A phenylalanine on a short, acidic helix sits at the centre of this site, with a valine right beside it. The target is a DUF3263 domain-containing protein from Actinomycetes, possibly just one domain of it, and the binder is a 72-residue helical minibinder.

Target sequence: MSRTDTQNEIVDFARKWQKFDGGPDEDIFVTFGLEPHEYFRRLKNILDNGNAALDPPAASELATVCAHRLRQRDVELIGQ

Starting binder: SEEEEDEEREEIILRELLRQIQEILPQVSPKMARRIKRALWVFIRSLKRRGEYLTEELAREFLAEIRRLAFN

Predicted complex (target, then binder):
Amino acid sequence: MSRTDTQNEIVDFARKWQKFDGGPDEDIFVTFGLEPHEYFRRLKNILDNGNAALDPPAASELATVCAHRLRQRDVELIGQ
Amino acid sequence: SEEEEDEEREEIILRELLRQIQEILPQVSPKMARRIKRALWVFIRSLKRRGEYLTEELAREFLAEIRRLAFN
């Protein structure tokens, strides 16, 4: 599977879950085999590079979700 | 290295386990699908906390339990 296809799958999933904090950890894992932190790191990179076919409000909302989920993950890793 | 070989083997095993779980999910109710996704996530996290690698035997046993849950 090419990198572009994987990025499209991530964006499609993110659009589905944009109103739901980016989706449950288990849905992310089942779909991509990724730990949630890695998934949101990849999503953030896609959004930062402007490679997503997203209208600006959706892109902004997802960027906010990524920031929140990545910040929460950093705290969890330090606490353990 | 031995650690790199274990990680590579684990990735292959996990990918196949995920493929089979993804095949089961459309065949069950949404509530059962949620239970299965949760069970898989808990299972994998528990291995990581114990410092254990996913093996073919563990994946096979887990999948057998999931099939029993889904269809029996």

The structures and outcomes here all come from prediction, and no experiment supports any statement about binding.

That central pair is the target's Phe29 and Val30, flanked by Asp25, Glu26 and Asp27 on one side and a loop carrying Glu35 on the other. The binder meets them with its first two helices. Each mutant makes one change to the baseline, meaning the best binder so far.

Leu40 to Tyr, in helix 2, gives far lower predicted affinity. The leucine rests against the target's Phe29 and Val30, and with tyrosine there is no reliable model of the complex. The larger ring and its hydroxyl probably do not fit this hydrophobic spot.

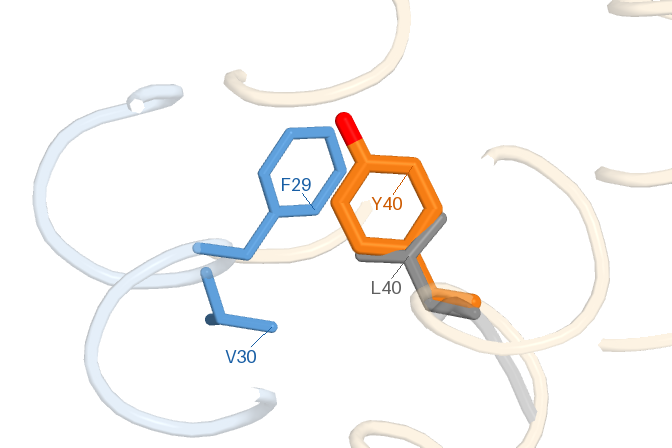
Leu40 to Tyr beside target Phe29 and Val30, with the old side chain gray, the new one orange and target residues blue. Here and below, any dashes link polar atoms that lie close in one sampled model; the text goes by what most predictions agree on, which may be fewer bonds.

With Lys37 to Asn, also in helix 2, predicted affinity is far lower. Lysine lies along the target's Glu26 and Val30 and ends in a salt bridge to Asp27. The mutant cannot be placed with confidence, plausibly because asparagine has neither the reach nor the charge.

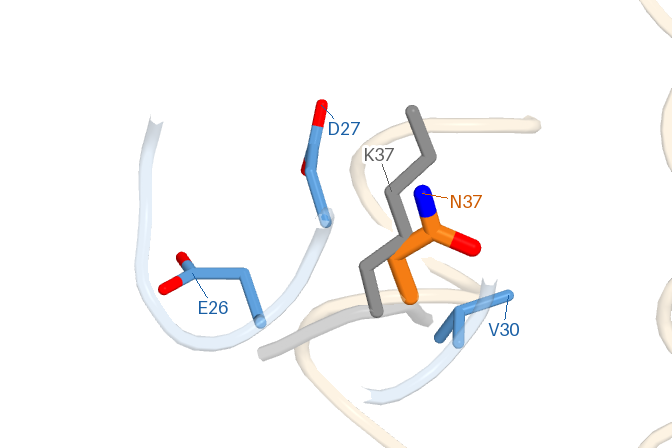
Lys37 to Asn, with target Glu26, Asp27 and Val30.

Changing Gln22 to Met in helix 1 lowers predicted affinity sharply. Glutamine hydrogen bonds to the backbone of target Val30. Methionine is similar in size but cannot donate that bond, which may be why its binding mode is uncertain.

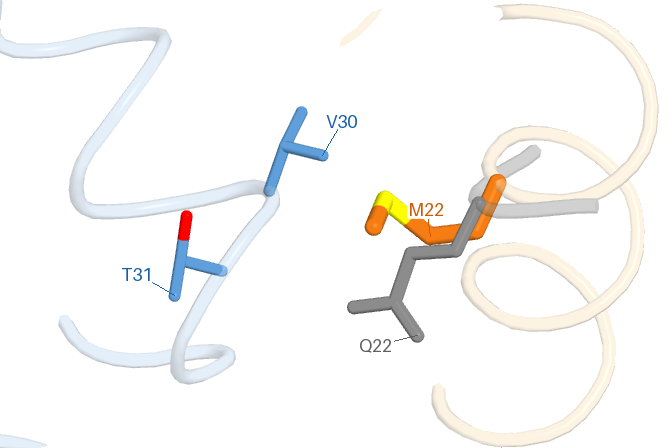
Gln22 to Met near target Val30 and Thr31.

Lys48 to Phe, in helix 2, leaves predicted affinity about the same, so lysine stays. A salt bridge to target Glu35 gives way to a glancing contact, suggesting that this charge pair contributes little.

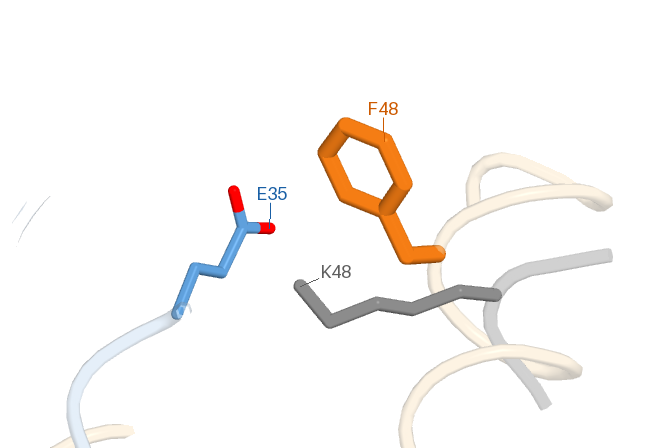
Lys48 to Phe beside target Glu35.

Leu18 to Arg, in helix 1, gives higher predicted affinity and becomes the baseline. Leucine simply leans on the target's Phe29 and Val30. Arginine hydrogen bonds to the backbone of Phe29, Val30 and Thr31 and lies against Phe32 and Gly33. The last turn of a helix leaves carbonyl oxygens exposed, and arginine's guanidinium group appears to cap them.

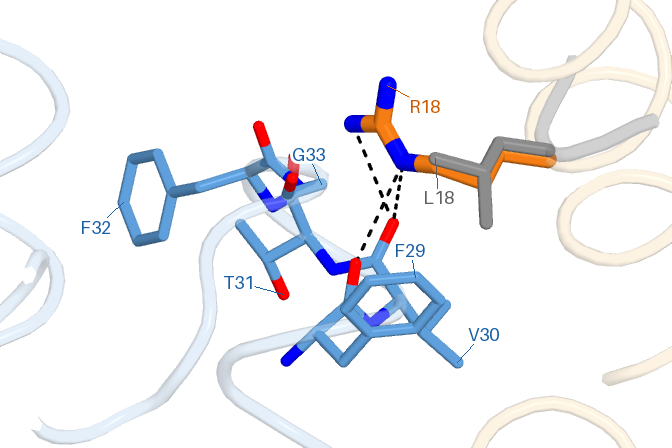
Leu18 to Arg, with target residues Phe29 through Gly33.

For Arg34 to Gln in helix 2, predicted affinity is lower. In this baseline the arginine only grazes the target's Pro24 and Glu26, whereas glutamine hydrogen bonds to Glu26 and Asp27. The contacts do not explain the drop, though losing a positive charge near an acidic patch might.

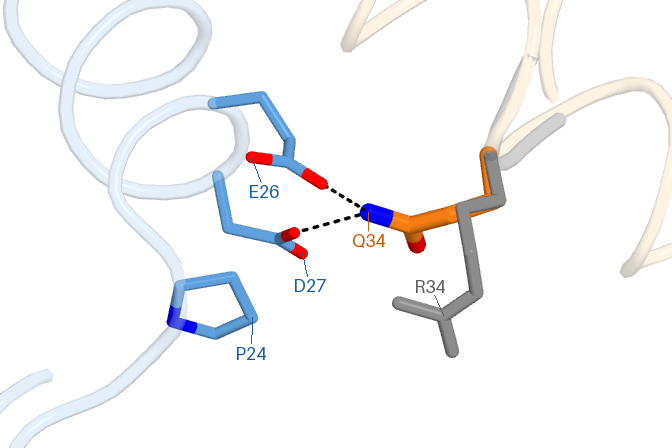
Arg34 to Gln among target Pro24, Glu26 and Asp27.

Gln22 to Met, now alongside Arg18, comes out lower in predicted affinity. Glutamine both touches target Val30 and bonds to its backbone, while methionine hardly reaches it. Binder Leu40 picks up contact with Val30, apparently too little to replace the hydrogen bond.

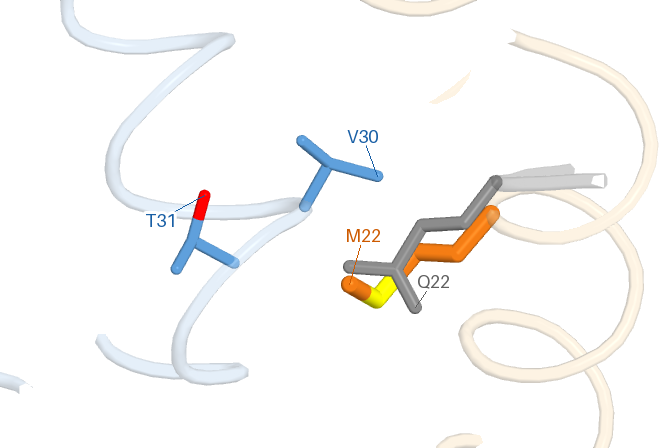
Gln22 to Met, shown with target Val30 and Thr31.

After Arg18 to Asn, predicted affinity is far lower. The arginine's bonds to the end of the target helix give way to a complex too uncertain to interpret. Asparagine can donate hydrogen bonds too, but it is neutral and probably too short.

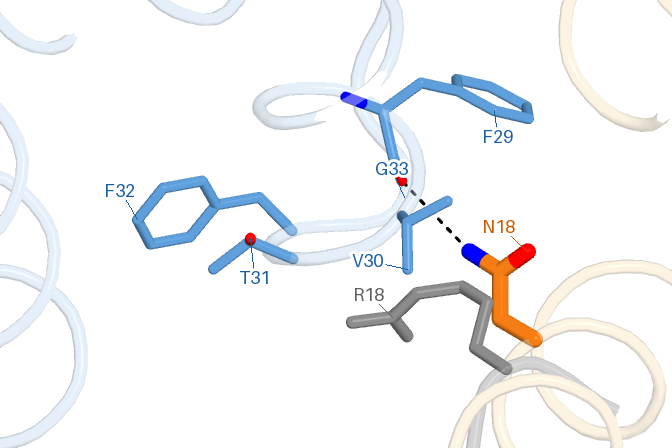
Arg18 to Asn beside target residues Phe29 through Gly33.

Leu14 to Glu, in helix 1, lowers predicted affinity. Both side chains touch target Phe29, but a turn away, binder Arg18 loses its backbone bonds to Phe29 and Thr31 and its contact with Phe32, settling against Phe29 and Val30 instead. The new carboxylate may be drawing the arginine out of position.

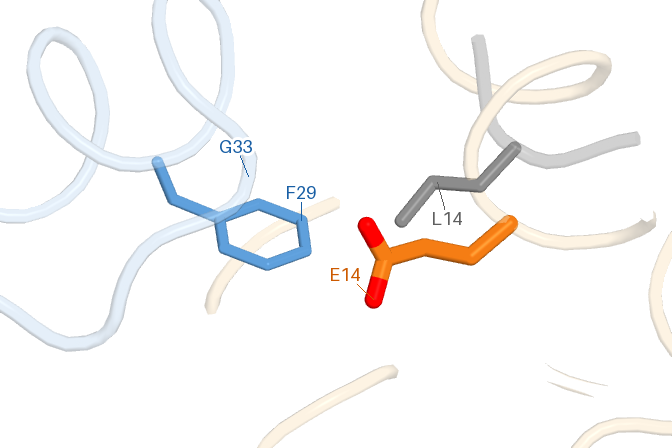
Leu14 to Glu, with target Phe29 and Gly33.

The Arg34 to Asn mutant has lower predicted affinity than the baseline. Arginine's light touch on target Pro24 and Glu26 is replaced by no lasting contact. Since both neutral amides fall short, with or without hydrogen bonds, charge is the likelier explanation.

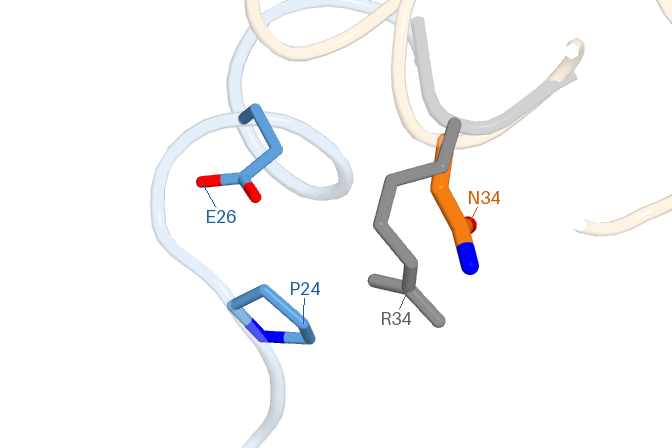
Arg34 to Asn near target Pro24 and Glu26.

Trp41 to Glu, in helix 2, sends predicted affinity far lower. The indole spreads across the target's Asp25, Glu26, Phe29, Glu35 and Pro36, and the mutant finds no convincing way to dock. Glutamate gives up that broad surface and is probably repelled by the surrounding acids.

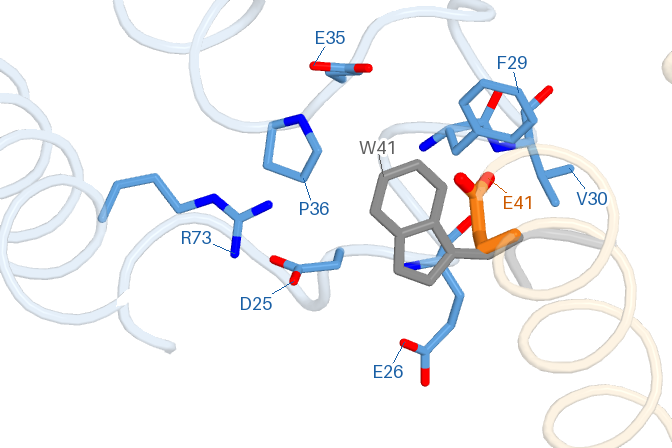
Trp41 to Glu laid onto the baseline's pose, with target residues including Asp25, Glu26, Phe29, Glu35 and Pro36.

Changing Gln22 to Ser results in lower predicted affinity. Serine only brushes target Val30, where glutamine makes close contact and a backbone hydrogen bond. Its hydroxyl is presumably too far away to donate, so the position seems to need both the length that methionine offers and the polarity that serine offers.

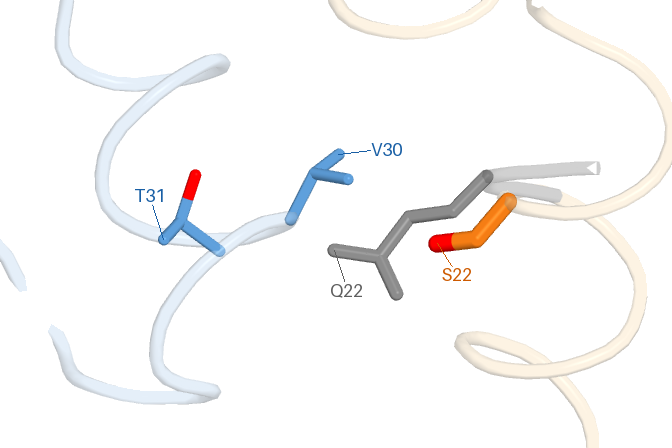
Gln22 to Ser beside target Val30 and Thr31.

With Lys37 to Glu, predicted affinity is much lower. Lysine contacts target Glu26 and Val30 and pairs with Asp27, while the glutamate version yields no trustworthy complex. Together with the asparagine result, this points to a need for a long, positive side chain.

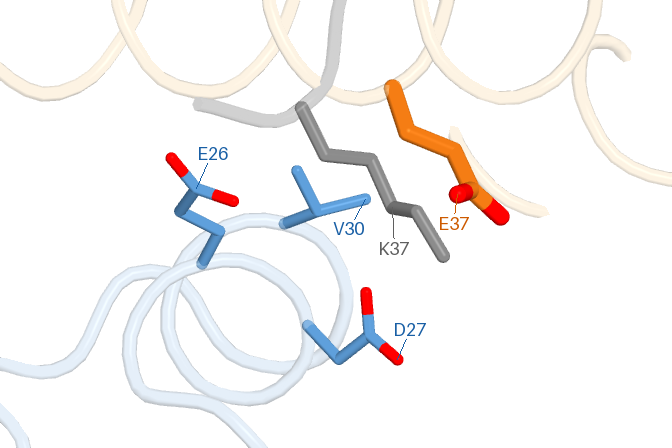
Lys37 to Glu, with target Glu26, Asp27 and Val30.

Ile44 to Trp, in helix 2, gives far higher predicted affinity and joins Arg18 in the baseline. Isoleucine touches only target Phe29. Tryptophan keeps that contact and adds a hydrogen bond to target Glu35, while binder Leu40 comes to rest on target Val30. The indole likely suits this boundary between hydrophobic and acidic surface because it offers a broad ring to one and an NH donor to the other.

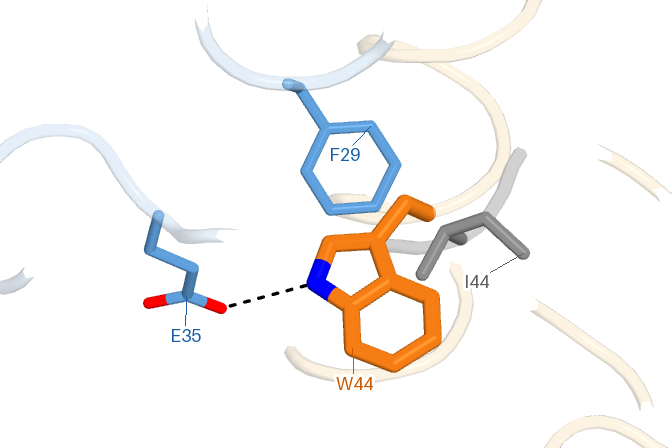
Ile44 to Trp, with target Phe29 and Glu35.

For Arg18 to Met, predicted affinity is far lower than in the new baseline. Methionine reaches target Val30 and Gly33 but makes none of arginine's hydrogen bonds to the backbone of Phe29, Val30 and Thr31. Binder Lys37 also loses some contact with target Asp27. Leucine, asparagine and methionine all trail arginine, which suggests that reach and hydrogen bonding are needed together.

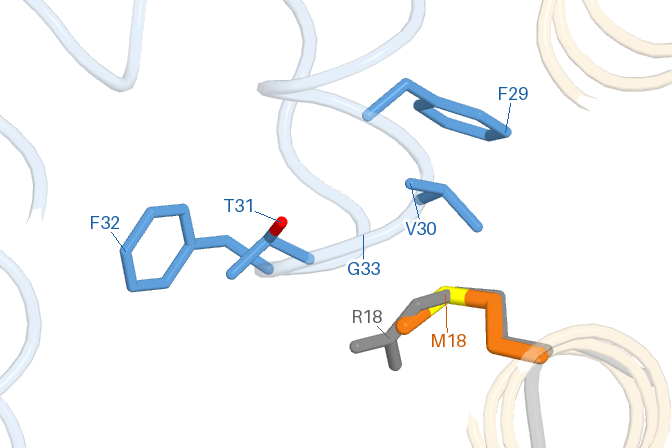
Arg18 to Met, shown with target residues Phe29 through Gly33.

Leu58 to Ser, in helix 3, leaves predicted affinity essentially unchanged, and the baseline keeps leucine. Neither side chain makes a persistent contact with the target, so there is probably little at the interface to gain or lose.

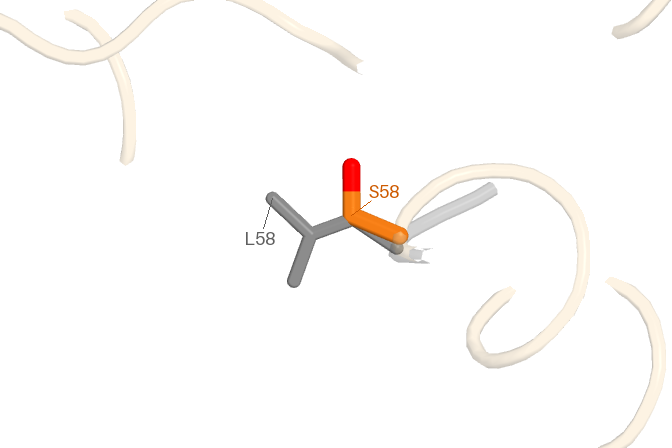
Leu58 to Ser, with no target residue near enough to be drawn.

With Trp41 to His, predicted affinity is lower. The smaller ring still meets target Asp25, Glu26, Phe29 and Glu35 and adds a hydrogen bond to Glu35, but it no longer reaches Pro36. Binder Arg45 gains a salt bridge to Asp25 and a contact with Glu35, while binder Gln22 and Trp44 lose their hydrogen bonds to Val30 and Glu35, respectively. Those losses apparently outweigh the gains. The drop is milder than with glutamate, perhaps because histidine keeps part of the aromatic surface and adds no negative charge.

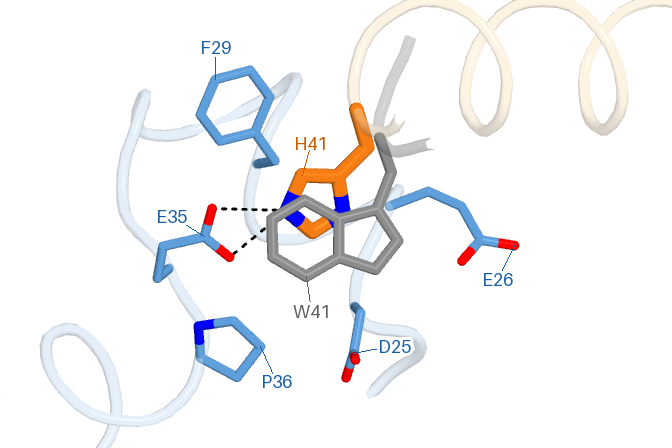
Trp41 to His among target Asp25, Glu26, Phe29, Glu35 and Pro36.

The best binder overall carries Leu18 to Arg and Ile44 to Trp. Its predicted affinity is far higher than that of the start, and its interface is modelled with confidence.

Final binder: SEEEEDEEREEIILRELRRQIQEILPQVSPKMARRIKRALWVFWRSLKRRGEYLTEELAREFLAEIRRLAFN

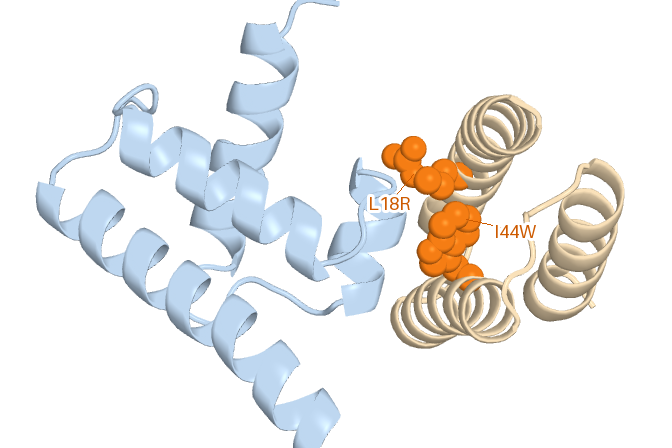
The whole final complex, with the target pale blue, the binder pale orange and the changed side chains, Arg18 and Trp44, as orange spheres.

The predictions favor a binder that surrounds target Phe29 with hydrophobic side chains: leucines at binder positions 14 and 40, and tryptophans at 41 and 44, the latter also donating a hydrogen bond to target Glu35. They favor long hydrogen bond donors, Arg18 and Gln22, for the exposed backbone at the end of the target helix. They also favor positive charge facing target Glu26 and Asp27, above all binder Lys37, supported by Arg34, which pairs with both acids in the final model. Binder positions 48 and 58 tolerate the changes tried. The things to avoid are acidic side chains at 14, 37 and 41, neutral amides at 34 and 37, a bulky ring at 40, a smaller ring at 41, and short or nonpolar side chains at 18 and 22.